Side-chain changes in a nanobody modeled against an acylphosphatase

The target was an acylphosphatase from Verrucomicrobiota: MKAVQVFYEGRVQGVGFRYSVRQIAKGFNVTGWVRNLADGRVELQVSGEAEEVSAFLEGIRQSDLGSLIKKESENALATPPDSRCATGGGFGRDQSARQQ

The starting nanobody, numbered sequentially along its chain, was: QVQLVESGGGLVQAGGSLRLSCAASGRLPINYFMGWFRQAPGKEREFVAAIRLITGRTYYADSVKGRFTISRDNAKNTVYLQMNSLKPEDTAVYYCAARSGPDTGGMREEEVEYWGQGTQVTVSS

Co-folded model of the target and the binder:
């Protein structure tokens, strides 16, 4: 299990970035959310198996979004994000069901 | 639009080896799976092997485990099927296949988005 927070800088707001991230996430077994920040950055929080999280982040970089990203900053998270609490940006919503 | 082109088929004696190649002529997104199905005369097309391009994770039908190896070369947009210890029952047309979506344990025929033309493999006894 790996949980990370990623900040994206560049032409990342007003261009469908959040929507595209959520569509890309459908191809990976990951859970999290993405949101715009008031300072013009986009924040992504994501969790899953380490290989899946790494594959998802690489998928973003290799997509059409990659050319819009000027800078990417990654931080480890102590607590996985809860997609059910995200305001409009969540993905991977059935992760809580696997807890029995 | 993506086209898949197989090569490497042919006639081989039982116990021999062949290596199939499948090149994608367009660019597949890195989140795709590529793989192989085969169809013997009078039989339904069956799954053989698949690889997830972004991770390199592989999947095999039980009938080929230990004998066949799938691999990838992402720089060339190509996957390979190394077929060792070939048997007459491996005789079939081998089709390259590609699909998108999350990892569900390989590739089902109805999930396939792109098919190759097929290449004949004949294993003589």

All structures were computed rather than measured, so every effect on binding should be read as a prediction.

Trial 1. The change D103Y replaced a CDR3 aspartate that only grazed target N29. Predicted binding was essentially unchanged, and the starting design was kept. The tyrosine made a backbone hydrogen bond with target E52, while binder P102 shifted from target G27 to N29, rearrangements that apparently brought no net benefit.

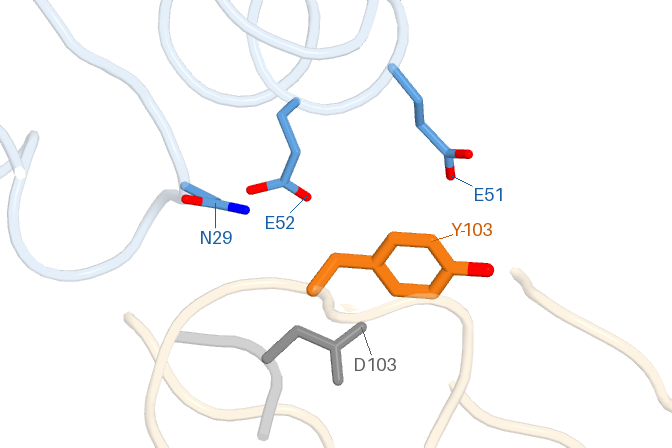
D103Y near target N29, E51 and E52, with the old side chain gray, the new one orange and target residues blue. Throughout, dashed lines are the polar contacts of just the one model drawn; a bond that most other predictions lack is treated as absent in the text.

Trial 2. I54V shortened a CDR2 isoleucine that rested against target F28, A55 and E58. The calculation was indifferent to the change, which was dropped. Valine kept F28 and E58, lost A55 and added a backbone hydrogen bond with target Q62, suggesting that a slightly smaller hydrophobic residue could serve here.

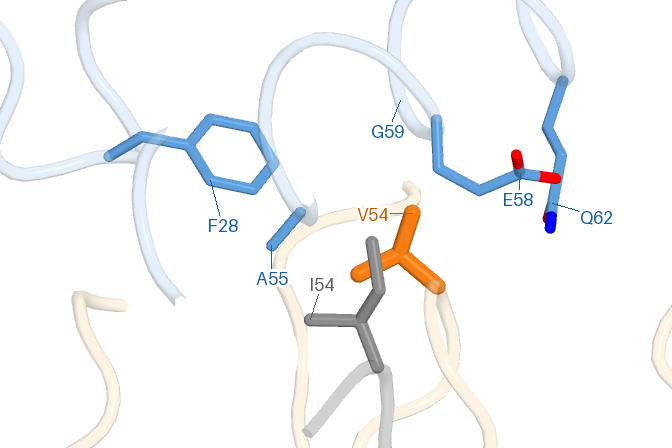
I54V with target F28, A55, E58, G59 and Q62.

Trial 3. In CDR1, I30L exchanged the isoleucine lying against target Q62 for its isomer. Expected affinity stayed about level, and isoleucine was retained. Leucine made the same contact, so the branching of the side chain seemed to matter little.

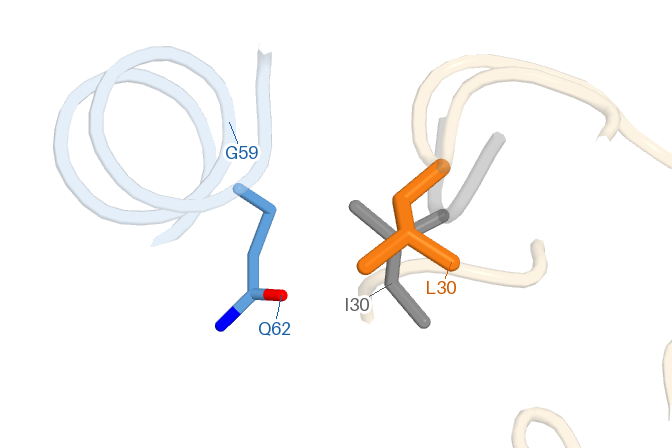
I30L with target G59 and Q62.

Trial 4. I54R put arginine in place of the isoleucine touching target F28, A55 and E58. The result was a large predicted loss, with no reliable binding pose. Despite the nearby glutamate, a long, charged side chain probably fitted poorly on a patch that accepted compact hydrophobic ones.

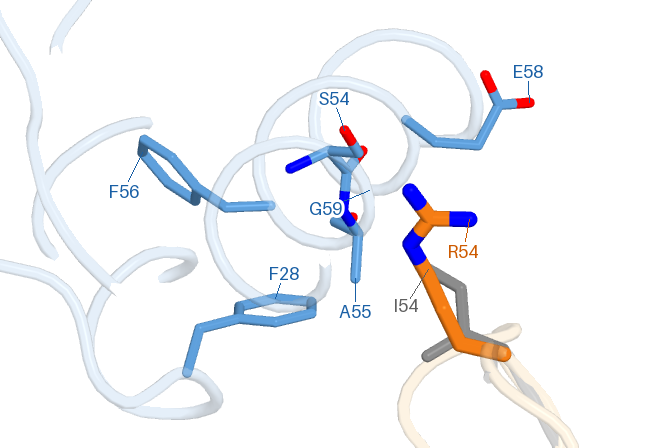
I54R, laid onto the earlier design's pose, with target F28, S54, A55, F56, E58 and G59.

Trial 5. I30L was combined with T55S, at a CDR2 threonine contacting target E51, and G101A, at a CDR3 glycine skimming target G27. The set was disfavored by the calculation, and its placement on the target was uncertain. Because I30L alone had been neutral, suspicion fell on the other two changes, which this trial could not separate.

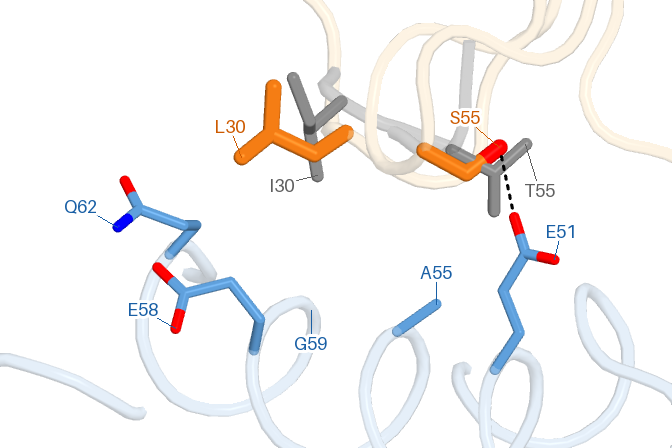
I30L and T55S with target E51, A55, E58, G59 and Q62.

Trial 6. R52Q, R57P and G101I were made together. In CDR2, R52 had formed a salt bridge with target E52, a hydrogen bond to the G27 backbone and a contact with F28, while R57 paired with target E51. Binder G101 lay just within reach of target G27. The trio was predicted to impair binding severely, and no dependable pose emerged. Removing two salt bridges could have been responsible, as could a proline or a bulky isoleucine distorting the loops.

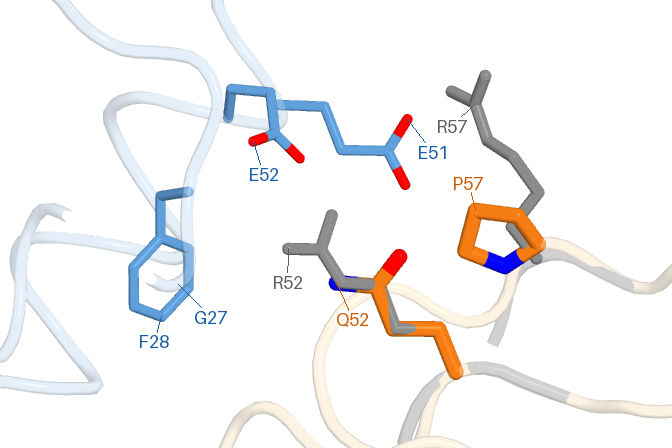
R52Q and R57P, laid onto the earlier design's pose, with target G27, F28, E51 and E52.

Trial 7. G101Y alone placed an aromatic ring on the glycine at the edge of target G27. It was expected to reduce affinity, and the complex could not be modeled with confidence. The loop may have lacked room for a side chain, or needed a backbone shape that glycine adopts most easily.

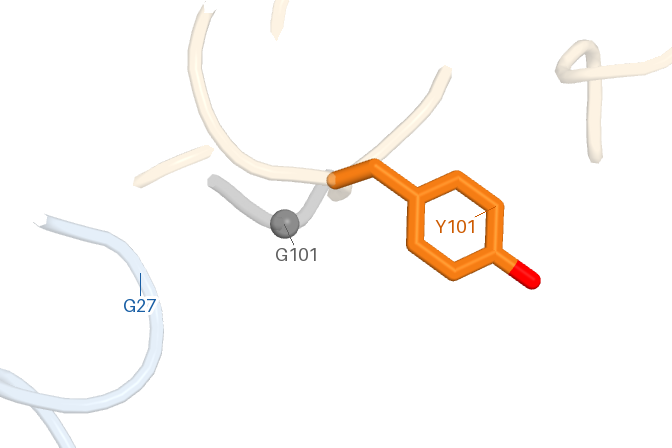
G101Y with target G27.

Trial 8. Y32M altered a CDR1 residue with no stable target contact, R57I removed the salt bridge to target E51, and D103N neutralized the aspartate near target N29. Together they gave a predicted gain and became the best design so far. M32 remained out of contact, I57 leaned on E51, and N103 made a backbone hydrogen bond with N29. Binder I30 moved from target Q62 to G59 and S63, binder N31 took over from R52 in bonding to the target G27 backbone, and binder I54 left target F28. No single change could be credited, but the salt bridge from position 57 was dispensable in this combination.

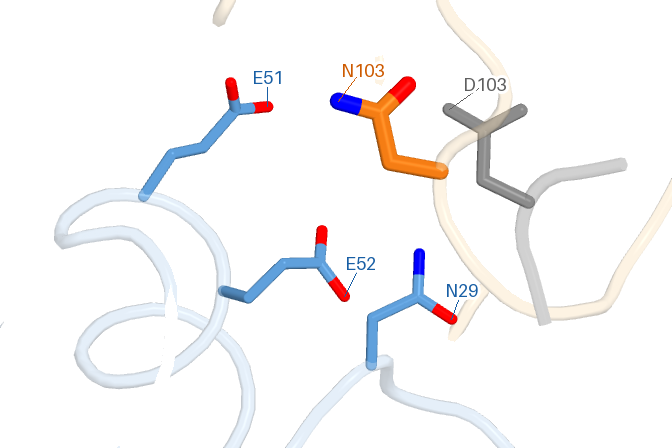
D103N with target N29, E51 and E52.

Trial 9. G101N gave a polar side chain to the glycine bordering target G27. The calculation disfavored it relative to the trial 8 design. Asparagine found no lasting partner, and neighboring P102 lost a contact with target N29, although binder R52 gained one with target A55. Since both tyrosine and asparagine fared worse, glycine's small size or flexibility was probably what mattered.

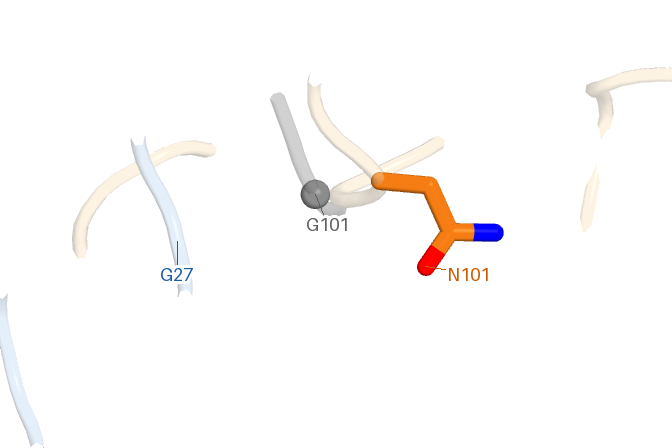
G101N with target G27.

Trial 10. I30S put a small polar residue where isoleucine lay against target G59 and S63. This was predicted to impair binding. Serine made no persistent contact, and target E51 lost a salt bridge with binder R52 and a hydrogen bond with binder Y59. Given that leucine had been tolerated, position 30 appeared to need enough hydrophobic bulk to reach the target.

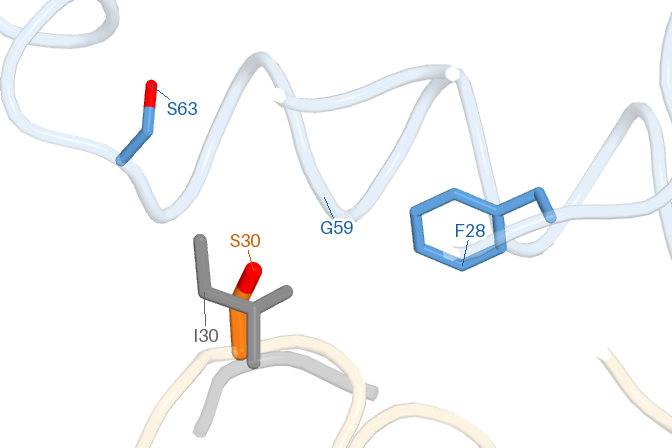
I30S with target F28, G59 and S63.

Trial 11. N31D introduced a negative charge at a CDR1 asparagine that touched target F28 and hydrogen-bonded to the G27 backbone. The change was expected to enhance affinity and was carried forward. Aspartate sat against both residues without that hydrogen bond, and binder I30 regained target Q62. A better-seated CDR1 was one possible reason, though the contacts revealed no role for the charge itself.

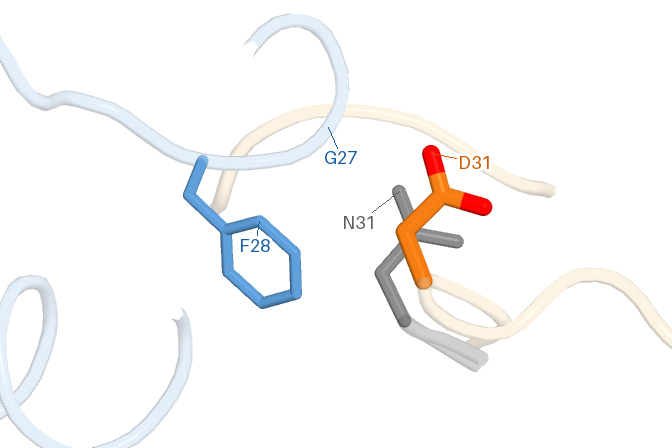
N31D with target G27 and F28.

Trial 12. T55G removed the side chain of a CDR2 threonine that by then rested on target A55. The calculation favored it, making this the best design so far. Glycine only brushed target E51, but binder N103 gained a hydrogen bond to target E52, while binder P102 lost a contact with target F28. The benefit was probably indirect, with a less bulky, more flexible CDR2 letting the other loops settle differently.

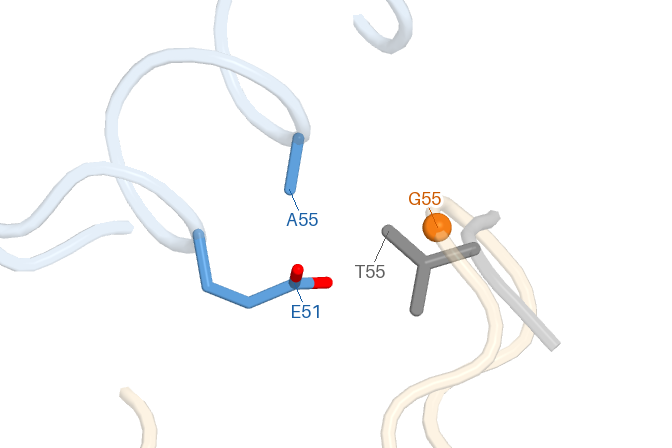
T55G with target E51 and A55.

Trial 13. I57T changed the isoleucine against target E51, alongside S100N and E113Q at CDR3 positions with no regular target contact. The outcome was a predicted loss. Threonine kept the E51 contact and added a hydrogen bond to it, while the other two positions still made none. The contacts did not explain the loss, nor could it be assigned to one change.

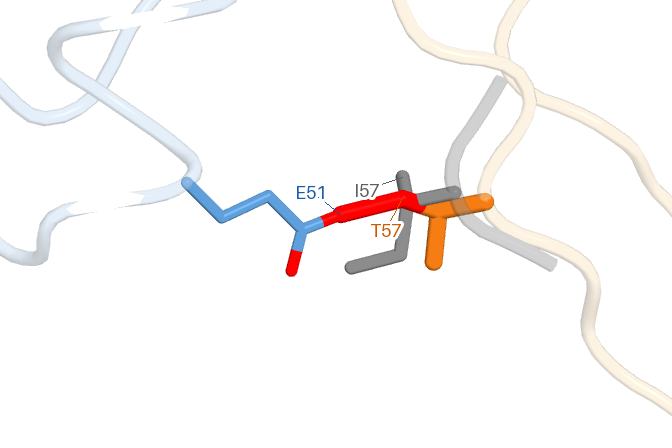
I57T with target E51.

Trial 14. G55K, P102T and N103T replaced the glycine near target E51, the proline on target G27, and the asparagine bonded to target N29 and E52. Affinity was expected to fall sharply, and the pose was unreliable. Lysine may have crowded CDR2, or CDR3 may have lost its shape and hydrogen bonds.

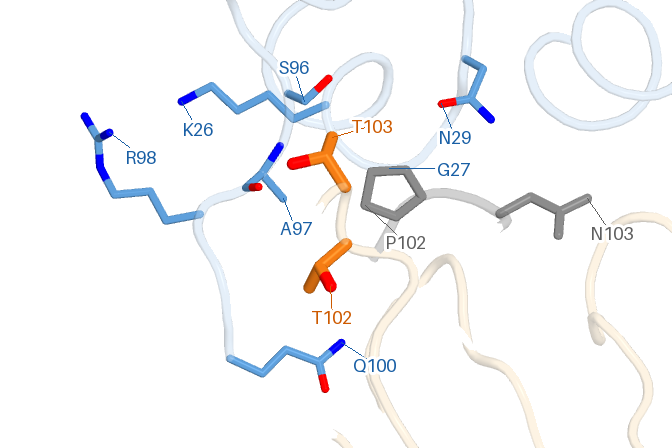
N103T and P102T, laid onto the earlier design's pose, with target K26, G27, N29, S96, A97, R98 and Q100.

Trial 15. D31T altered the aspartate against target G27 and F28, while G55P and I57P placed prolines at the two positions beside target E51. The calculation strongly disfavored the combination and produced no trustworthy pose. Two prolines so close together could have strained CDR2, although D31T might also have contributed.

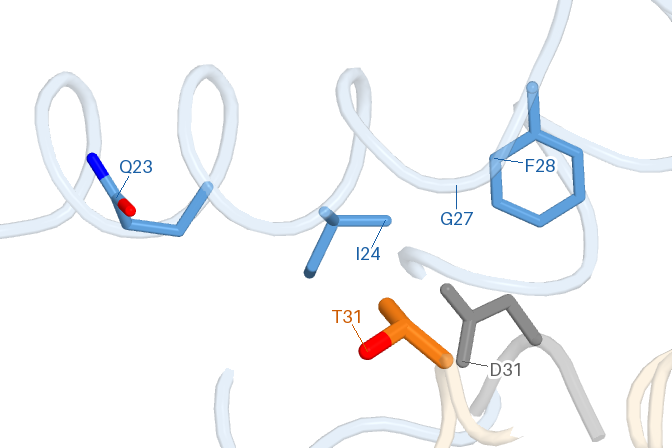
D31T with target Q23, I24, G27 and F28.

Trial 16. R27G removed the CDR1 arginine paired with target D64, G55R enlarged the glycine near target E51, and P102D replaced the proline on target G27. A large predicted loss followed, with no well-defined placement. The missing salt bridge, added bulk in CDR2 and a looser CDR3 were all plausible causes.

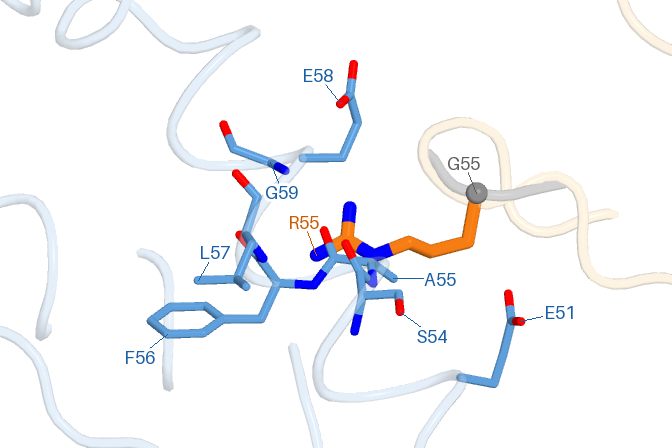
G55R, laid onto the earlier design's pose, with target E51, S54, A55, F56, L57, E58 and G59.

Trial 17. I57Y substituted tyrosine for the isoleucine against target E51. It was predicted to impair binding greatly. Tyrosine still touched E51, so the contacts gave no explanation, although a broad, rigid ring may have fitted less well than an aliphatic chain.

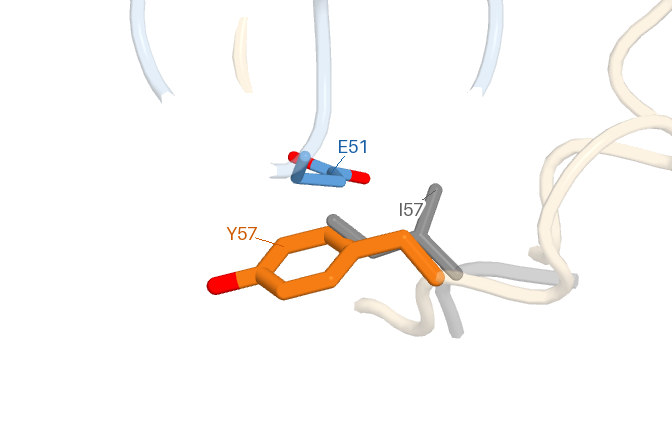
I57Y with target E51.

Trial 18. N103I replaced the asparagine that hydrogen-bonded with target N29 and E52. The change was expected to reduce affinity substantially. Isoleucine made neither bond and scarcely reached N29, and binder I57 lost target E51. Aspartate and tyrosine had performed alike earlier, so the position may have needed a side chain with a polar group, or tolerated branching near the backbone poorly.

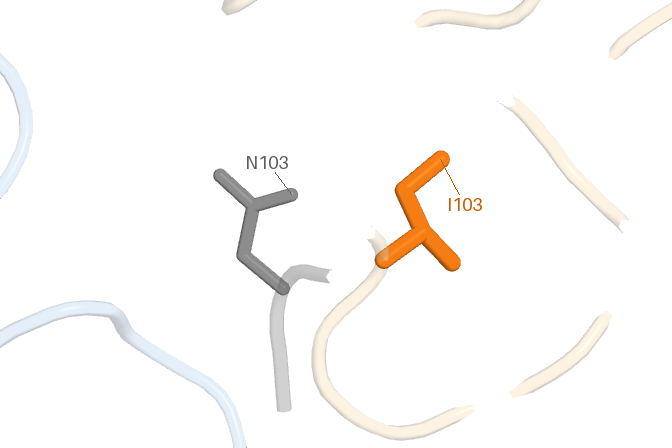
N103I, with the old binder laid onto the new pose and no target residue close enough to be drawn.

The best design overall came from trial 12 and carried N31D, Y32M, T55G, R57I and D103N. It had a confidently modeled interface and a large predicted gain over the start. Its sequence was: QVQLVESGGGLVQAGGSLRLSCAASGRLPIDMFMGWFRQAPGKEREFVAAIRLIGGITYYADSVKGRFTISRDNAKNTVYLQMNSLKPEDTAVYYCAARSGPNTGGMREEEVEYWGQGTQVTVSS

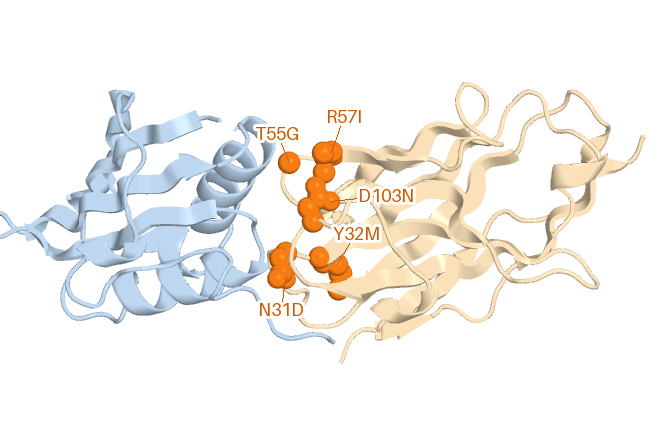
The final complex, with the target pale blue, the binder pale orange and side chains that differ from the start as orange spheres.

Against this target, the predictions favored aliphatic side chains at binder positions 30 and 54. I30 covered target F28, G59, Q62 and S63, and I54 lay on target A55, E58, G59 and Q62. They also favored aspartate at 31 against target G27 and F28, glycine at 55 and 101, isoleucine over tyrosine at 57 beside target E51, and asparagine at 103 to bond with target N29 and E52. Binder R27 and R52 supplied salt bridges to target D64 and E52, and binder P102 rested on target G27, though none of these three was changed in isolation. The changes to avoid, by the same predictions, were serine at 30, arginine at 54, tyrosine at 57, isoleucine at 103 and added side chains at 101. Prolines in CDR2 and long basic residues at 55 were also suspect, but were tried only in combinations.